# Reading a minibinder interface, swap by swap

The target is a porphobilinogen deaminase C-terminal domain-containing protein from Streptomyces, possibly just one domain of it.

Target sequence: MGDTAVDAHVRAERALLAELHGGCSVPVGAYAQTRPDGSLSLFAQVTSLDGAWRIEGTLSGPMGEPEKLGAALAAELIDQGARSILDAIRGESAVSR

Starting 63-residue minibinder: SKVMELMIKYALKAAKGPPSKAYDYMAEFRDEVLKEFGPSEEEIREYFHEFQRYYIKFRKLLN

Backbone model:
């Protein structure tokens, strides 16, 4: 385990997922990278069922604080409506038709 | 296309498995595509969009 950057990537992505789902897992598009300056960059994307709504964002932060980065990006996506999209995915597949 | 075939494979695996593992399959898809095809950031973002759509479709079919 000499790959600290990979560990930080996974931790950031998992923290994002935990904050977005609140206990329900839909495969959110997420991609953490190490920038040339050594900082951590995290991208995430949530897409509605019909593809008409796409909420995405990118944040960067210290390599030593990956969980904070993931939670912060999740909060930004939630403010844009990501929780409503994720809730609709669960509700639409379970309710009608 | 070769990426779409891979996407469908992993999205189906994700939909057949427990929800707690669904992201892991998306991450495997992402990593394999990055390795084999070297997509641009814009392309990988489109692939995330399509992966989620296939996942939702397959969850409905398997429900």
């Amino acid at each position: 385990m000499g790959d600290t950057a990979v560990d930080a990537h996974v931790r950031a992505e998992r923290a994002l997922l935990a904050e977005l789902h609140g206990g329900c897992s839909v495969p959110v598009g997420a991609y953490a990278q190490t920038r040339p300056d050594g900082s951590l960059s995290l991208f995430a994307q949530v897409t509605s069922l019909d593809g008409a709504w796409r909420i995405e964002g990118t944040l960067s932060g210290p390599m030593g604080e990956p969980e904070k980065l993931g939670a912060a990006l999740a909060a930004e996506l939630i403010d844009q409506g990501a929780r409503s999209i994720l809730d609709a995915i669960r509700g639409e597949s379970a309710v009608s038709r | 296309s070769k990426v779409m075939e891979l996407m469908i494979k992993y999205a189906l695996k994700a939909a057949k498995g427990p929800p707690s593992k669904a992201y892991d399959y998306m991450a495997e898809f992402r990593d394999e595509v990055l390795k084999e095809f070297g997509p641009s950031e814009e392309e990988i973002r489109e692939y995330f969009h399509e992966f989620q759509r296939y996942y939702i479709k397959f969850r409905k079919l398997l429900n």

The target's site combines a loop carrying Val26 and Pro27, strands displaying Tyr31, Phe43 and Thr47, and a helix bearing Glu13 and Leu17. The binder meets it with its second and third helices. All structures and binding effects here are calculated, and only experiments could confirm them.

## 1. p.Tyr23Asp and p.His49Trp

Q: Binder Tyr23, in helix 2, hydrogen-bonds to target Glu13 and touches Leu17 and Ala30. Binder His49, in helix 3, contacts target Gln45, Thr47 and Arg54. What do aspartate and tryptophan do here?

A: Predicted binding is stronger, and both swaps carry forward. Asp23 touches target Leu17 and hydrogen-bonds to the Val28 backbone, while Trp49 keeps target Gln45 and Arg54. Binder Glu41 gains a salt bridge to target Arg35. The new polar contacts may help, but neither swap can be credited alone.

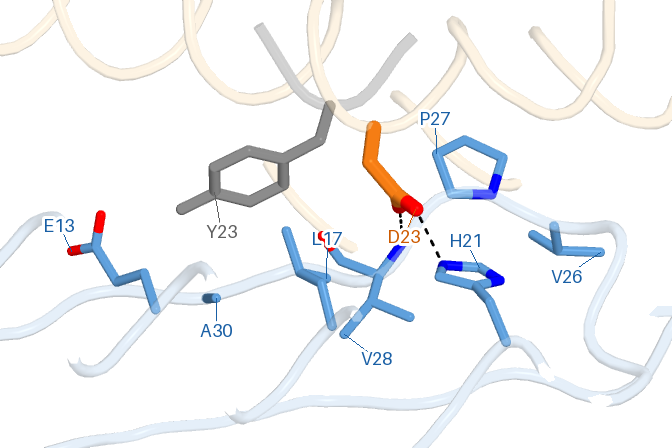
The p.Tyr23Asp swap, old side chain gray and new orange, with target Glu13, Leu17 and Val28 in blue. Throughout, dashed lines are the polar contacts of just the one model drawn; the text counts only contacts that most of the models share.

## 2. p.Arg45Gln and p.Trp49Ser

Q: In helix 3, binder Arg45 rests on target Phe43, and Trp49 on target Arg54. How do glutamine and serine compare?

A: Predicted affinity is far below that of the best design so far. No reliable pose emerges, so lost packing is only a possible explanation.

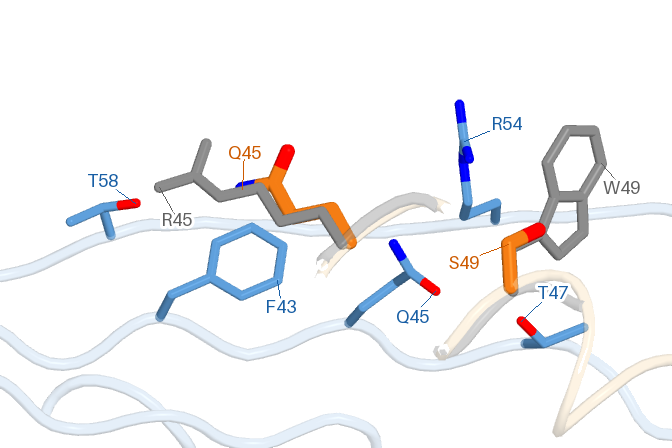
The p.Arg45Gln and p.Trp49Ser swaps, overlaid on the earlier pose, with target Phe43 and Arg54.

## 3. p.Ile56Phe

Q: Binder Ile56, late in helix 3, currently touches target Val26. What follows from making it aromatic?

A: The swap is predicted to be strongly deleterious. Phe56 reaches target Val26, Leu49 and Ile89, but binder Gln52 and Tyr55 both lose Val26. The ring may gain contacts at its neighbors' expense.

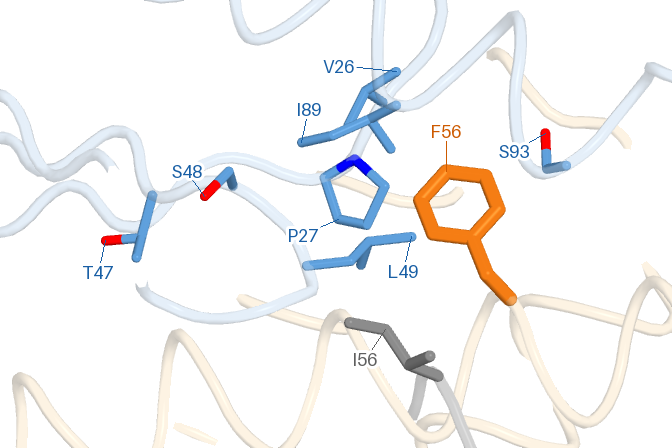
The p.Ile56Phe swap beside target Val26, Leu49 and Ile89.

## 4. p.Ala22Leu and p.Arg45Met

Q: Binder Ala22, in helix 2, sits against target Pro27, and Arg45 against target Phe43. How do more hydrophobic residues fare?

A: This mutant has much weaker predicted binding and no dependable placement. Crowding at 22 or lost charge at 45 could be responsible.

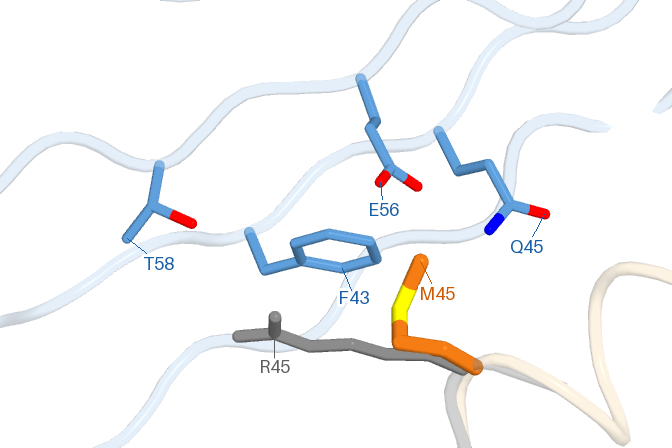
The p.Arg45Met swap, superimposed on the earlier pose, near target Phe43 and Glu56.

## 5. p.Arg30Phe and p.Phe48Val

Q: Binder Arg30, in helix 2, salt-bridges to target Glu13 and contacts Ala30 and Tyr31. Binder Phe48, in helix 3, covers target Gly29, Ala30, Tyr31 and Phe43. What happens with phenylalanine and valine?

A: Predicted affinity falls sharply, leaving the pose uncertain. Phenylalanine cannot form the salt bridge and valine covers less surface, so either swap may matter.

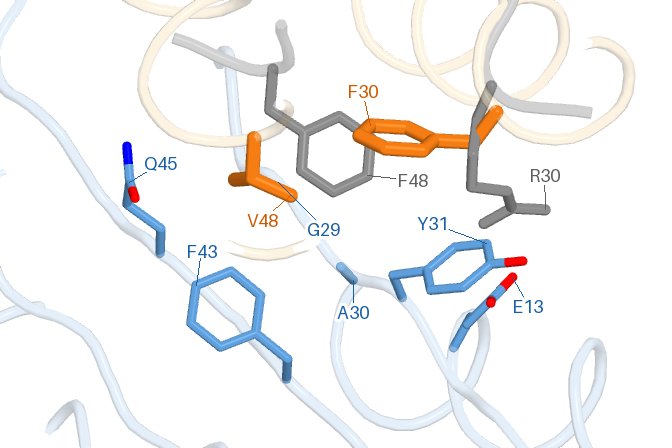
The p.Arg30Phe and p.Phe48Val swaps with target Glu13, Tyr31 and Phe43.

## 6. p.Arg45Leu and p.Gln52Leu

Q: Binder Arg45 touches target Phe43. Binder Gln52, in helix 3, hydrogen-bonds to target Thr47 and the Pro27 and Gln45 backbones. What if both become leucine?

A: The pair is predicted to be highly deleterious, and no trustworthy arrangement appears. One possible cause is that leucine's side chain cannot form hydrogen bonds.

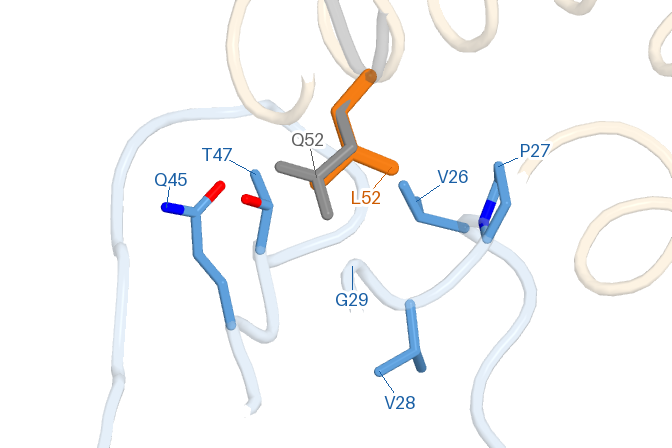
The p.Gln52Leu swap, placed on the earlier pose, among target Pro27, Gln45 and Thr47.

## 7. p.Tyr55Met

Q: Binder Tyr55, in helix 3, lies against target Val26 and Pro27 and hydrogen-bonds to the Ser25 backbone. How does methionine compare?

A: Predicted binding is weaker. Met55 retains only target Pro27. Binder residues 49, 52 and 53 gain contacts, but these apparently do not make up for the ring and hydroxyl.

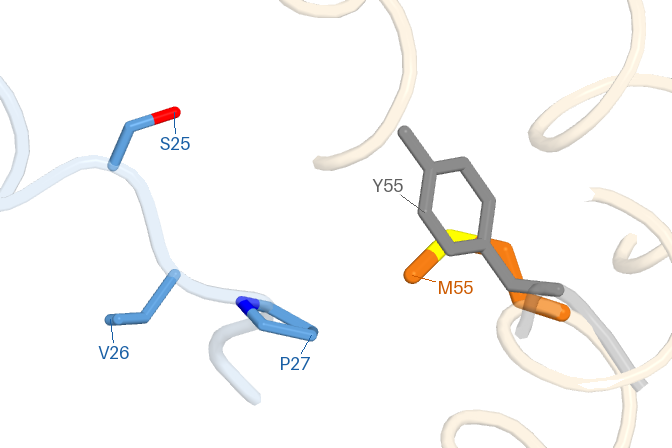
The p.Tyr55Met swap beside target Ser25, Val26 and Pro27.

## 8. p.Phe51Trp

Q: Binder Phe51, in helix 3, leans on target Pro27. What does a larger ring do?

A: It gives much lower predicted affinity. Trp51 still touches Pro27. Despite gains elsewhere, binder Arg45 loses its backbone hydrogen bond to target Gln45, and Tyr55 loses target Val26, suggesting that the bulk shifts the helix.

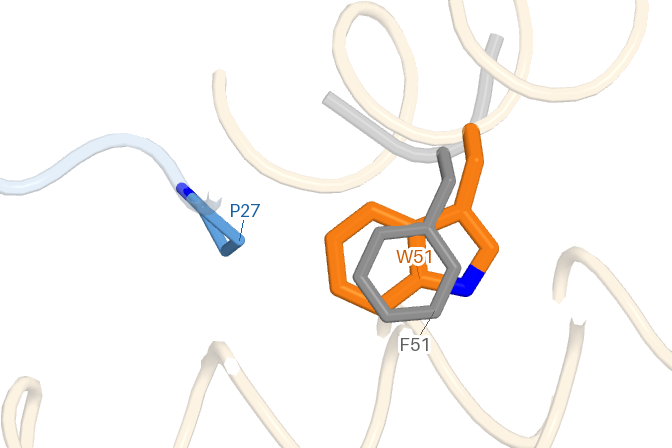
The p.Phe51Trp swap next to target Pro27.

## 9. p.Asp23Leu and p.Arg30Ala

Q: Binder Asp23 hydrogen-bonds to the target's Val28 backbone, and Arg30 pairs with target Glu13. What if both turn nonpolar?

A: Predicted binding is far weaker, with no credible pose. Helix 2 loses both polar anchors, a plausible cause, though their shares cannot be separated.

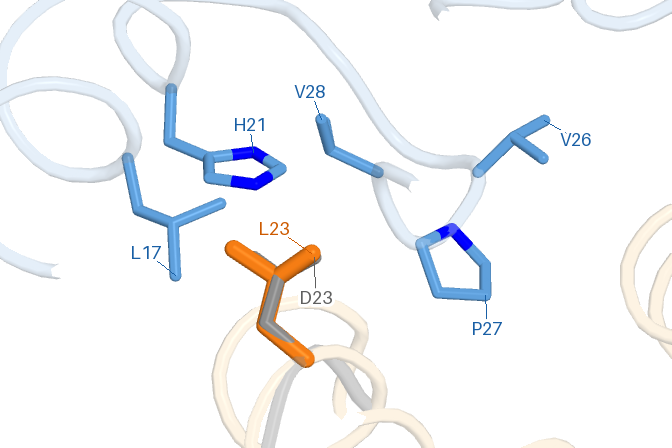
The p.Asp23Leu swap, overlaid on the earlier pose, near target Leu17 and Val28.

## 10. p.Ile56Asn

Q: Binder Ile56 contacts target Val26. How does a polar residue of similar size fare?

A: Asparagine is predicted to be severely deleterious. The complex cannot be modelled reliably, but an amide probably suits this nonpolar contact poorly.

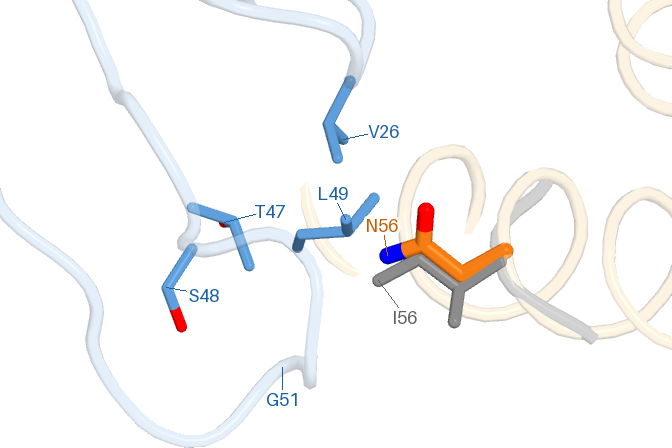
The p.Ile56Asn swap, set on the earlier pose, with target Val26 and Leu49.

## 11. p.Gln52Tyr

Q: Binder Gln52 touches target Val26 and hydrogen-bonds to Pro27, Gln45 and Thr47. What does tyrosine bring?

A: Predicted affinity is much lower, and the binder's placement is unresolved. A rigid ring may not fit where the amide links loop and strand.

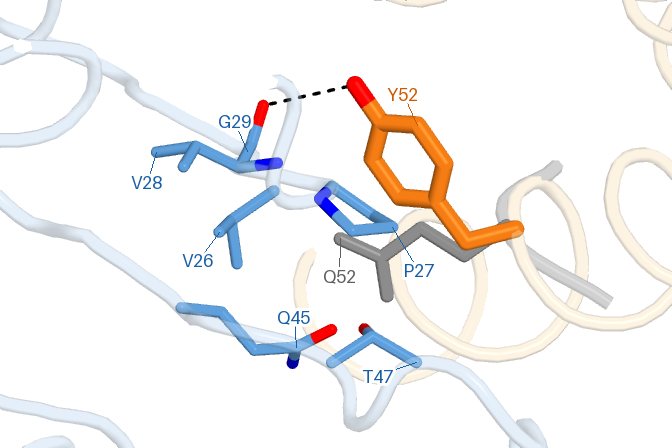
The p.Gln52Tyr swap among target Pro27, Gln45 and Thr47.

## 12. p.Glu41Arg and p.Phe48Tyr

Q: Binder Glu41, in helix 3, hydrogen-bonds to target Gln33 and pairs with Arg35. Binder Phe48 covers target Gly29 through Tyr31, plus Phe43. What comes of reversing the charge and adding a hydroxyl?

A: Together they weaken predicted binding. Arg41 only grazes target Thr58, while Tyr48 hydrogen-bonds to the target's Ala30 backbone but loses Tyr31. The losses seem to outweigh a new salt bridge between binder Arg45 and target Glu56.

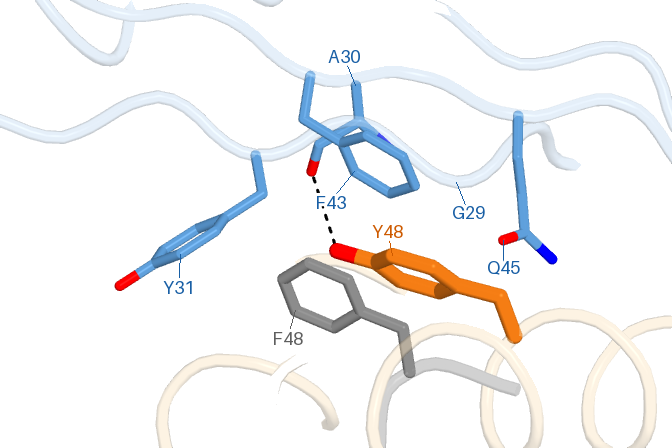
The p.Phe48Tyr swap with target Ala30, Tyr31 and Phe43.

## 13. p.Phe48His and p.Trp49Asn

Q: Binder Phe48 lies across the target's strands, and Trp49 against target Arg54. What about smaller, more polar residues?

A: The mutant is predicted to be strongly deleterious. No convincing pose results, perhaps because helix 3 has less surface to bury.

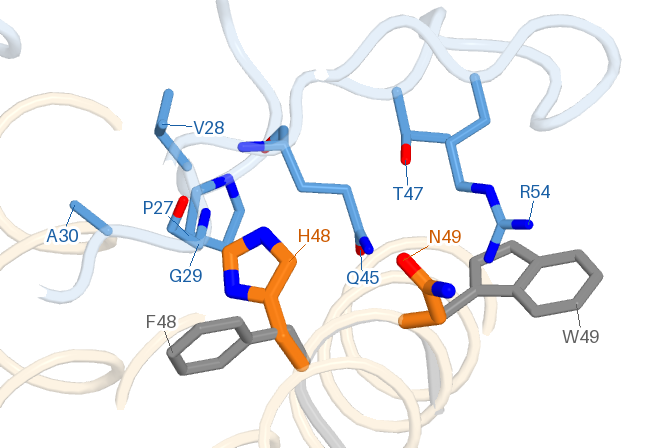
The p.Phe48His and p.Trp49Asn swaps, superimposed on the earlier pose, near target Gly29, Gln45 and Arg54.

## 14. p.Asp23Ile and p.Trp49Asn

Q: Binder Asp23 contacts target Leu17 and Val28, while Trp49 meets target Gln45 and Arg54. How do isoleucine and asparagine perform?

A: Predicted affinity drops steeply, and the geometry is uncertain. Losing the aspartate's hydrogen bond, the tryptophan's packing or both could explain it.

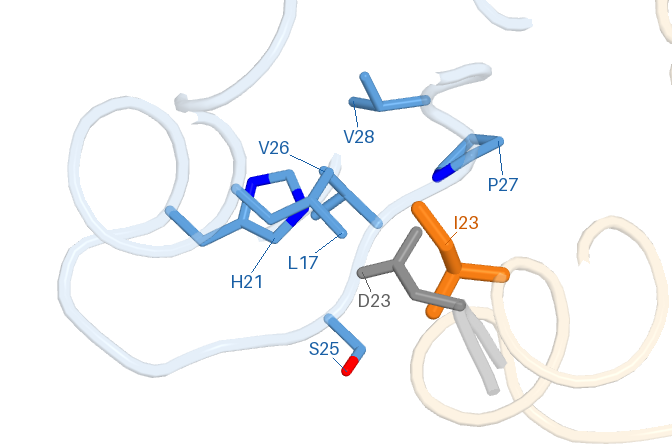
The p.Asp23Ile swap beside target Leu17, His21 and Val28.

## 15. p.Glu41Arg

Q: Binder Glu41 engages target Gln33 and Arg35. What does the charge reversal do alone?

A: Predicted binding is weaker. Arg41 sits near target Arg35, probably replacing attraction with repulsion. This swap could account for mutant 12's result, leaving the effect of Tyr48 unclear.

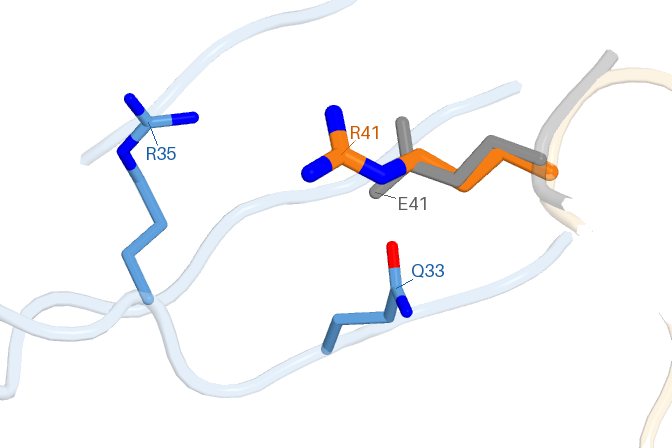
The p.Glu41Arg swap with target Gln33 and Arg35.

## 16. p.Arg45Lys and p.Gln52Asn

Q: Binder Arg45 contacts target Phe43 and Gln45, while Gln52 links target Val26, Pro27, Gln45 and Thr47. How do their close chemical relatives fare?

A: The pair is predicted to be beneficial and joins the best design so far. Lys45 keeps the same contacts. Asn52 lets go of target Gln45 but still hydrogen-bonds to Pro27 and Thr47, and now nestles against Thr47. Binder Trp49 gains target Thr47 and Trp53. Shorter side chains may allow closer seating, though neither swap is tested alone.

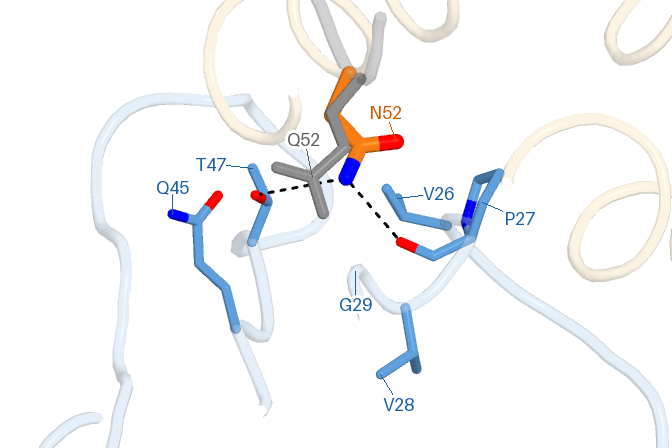
The p.Gln52Asn swap among target Val26, Pro27 and Thr47.

## 17. p.Arg53Gln

Q: Binder Arg53, in helix 3, hydrogen-bonds to the target's Gly51 backbone. What happens with an uncharged amide?

A: Predicted affinity is higher, and the swap is kept. Gln53 makes the same hydrogen bond, so the contacts do not explain the gain.

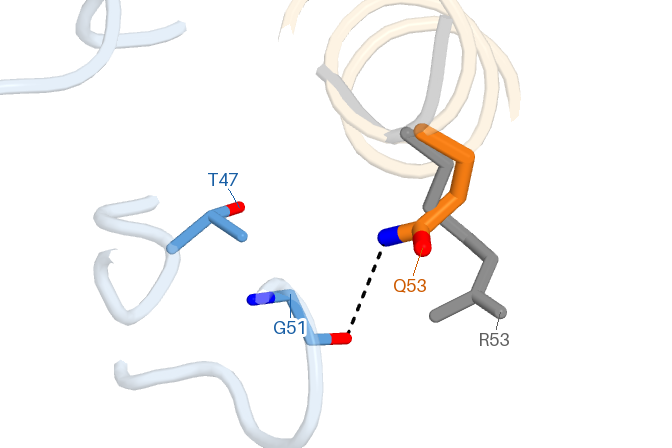
The p.Arg53Gln swap near target Thr47 and Gly51.

## What the predictions favor

The best design overall is mutant 17, with far stronger predicted binding than the start. It carries p.Tyr23Asp, p.Arg45Lys, p.His49Trp, p.Gln52Asn and p.Arg53Gln.

Final sequence: SKVMELMIKYALKAAKGPPSKADDYMAEFRDEVLKEFGPSEEEIKEYFWEFNQYYIKFRKLLN

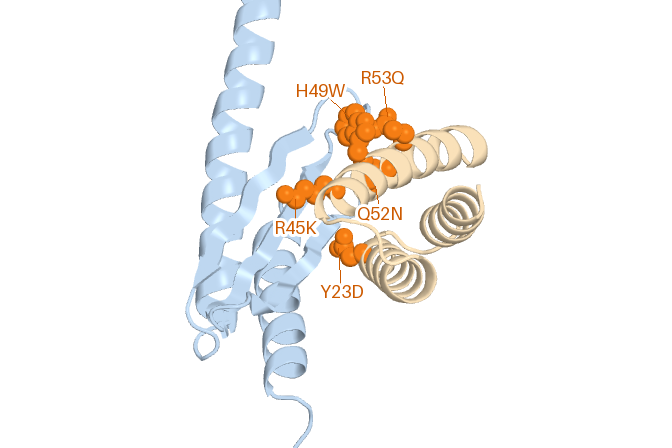
The final complex, target pale blue and binder pale orange, with side chains that differ from the start as orange spheres.

Around the target's Val26 and Pro27, the predictions favor closely fitted hydrophobic groups: binder Phe51, Tyr55 and Ile56. They also favor an acid at binder position 41 facing target Arg35, an amide at 52 by target Thr47, and glutamine over arginine at 53.

Evidence from paired swaps is less certain. It supports a small Ala22, Asp23 reaching the target backbone, Arg30 opposite target Glu13, aromatic Phe48 and Trp49 over the target's strands, and a positive side chain at 45.

The predictions disfavor extra bulk at binder positions 51, 52 and 56, a polar residue at 56, positive charge at 41, and nonpolar replacements for the polar anchors.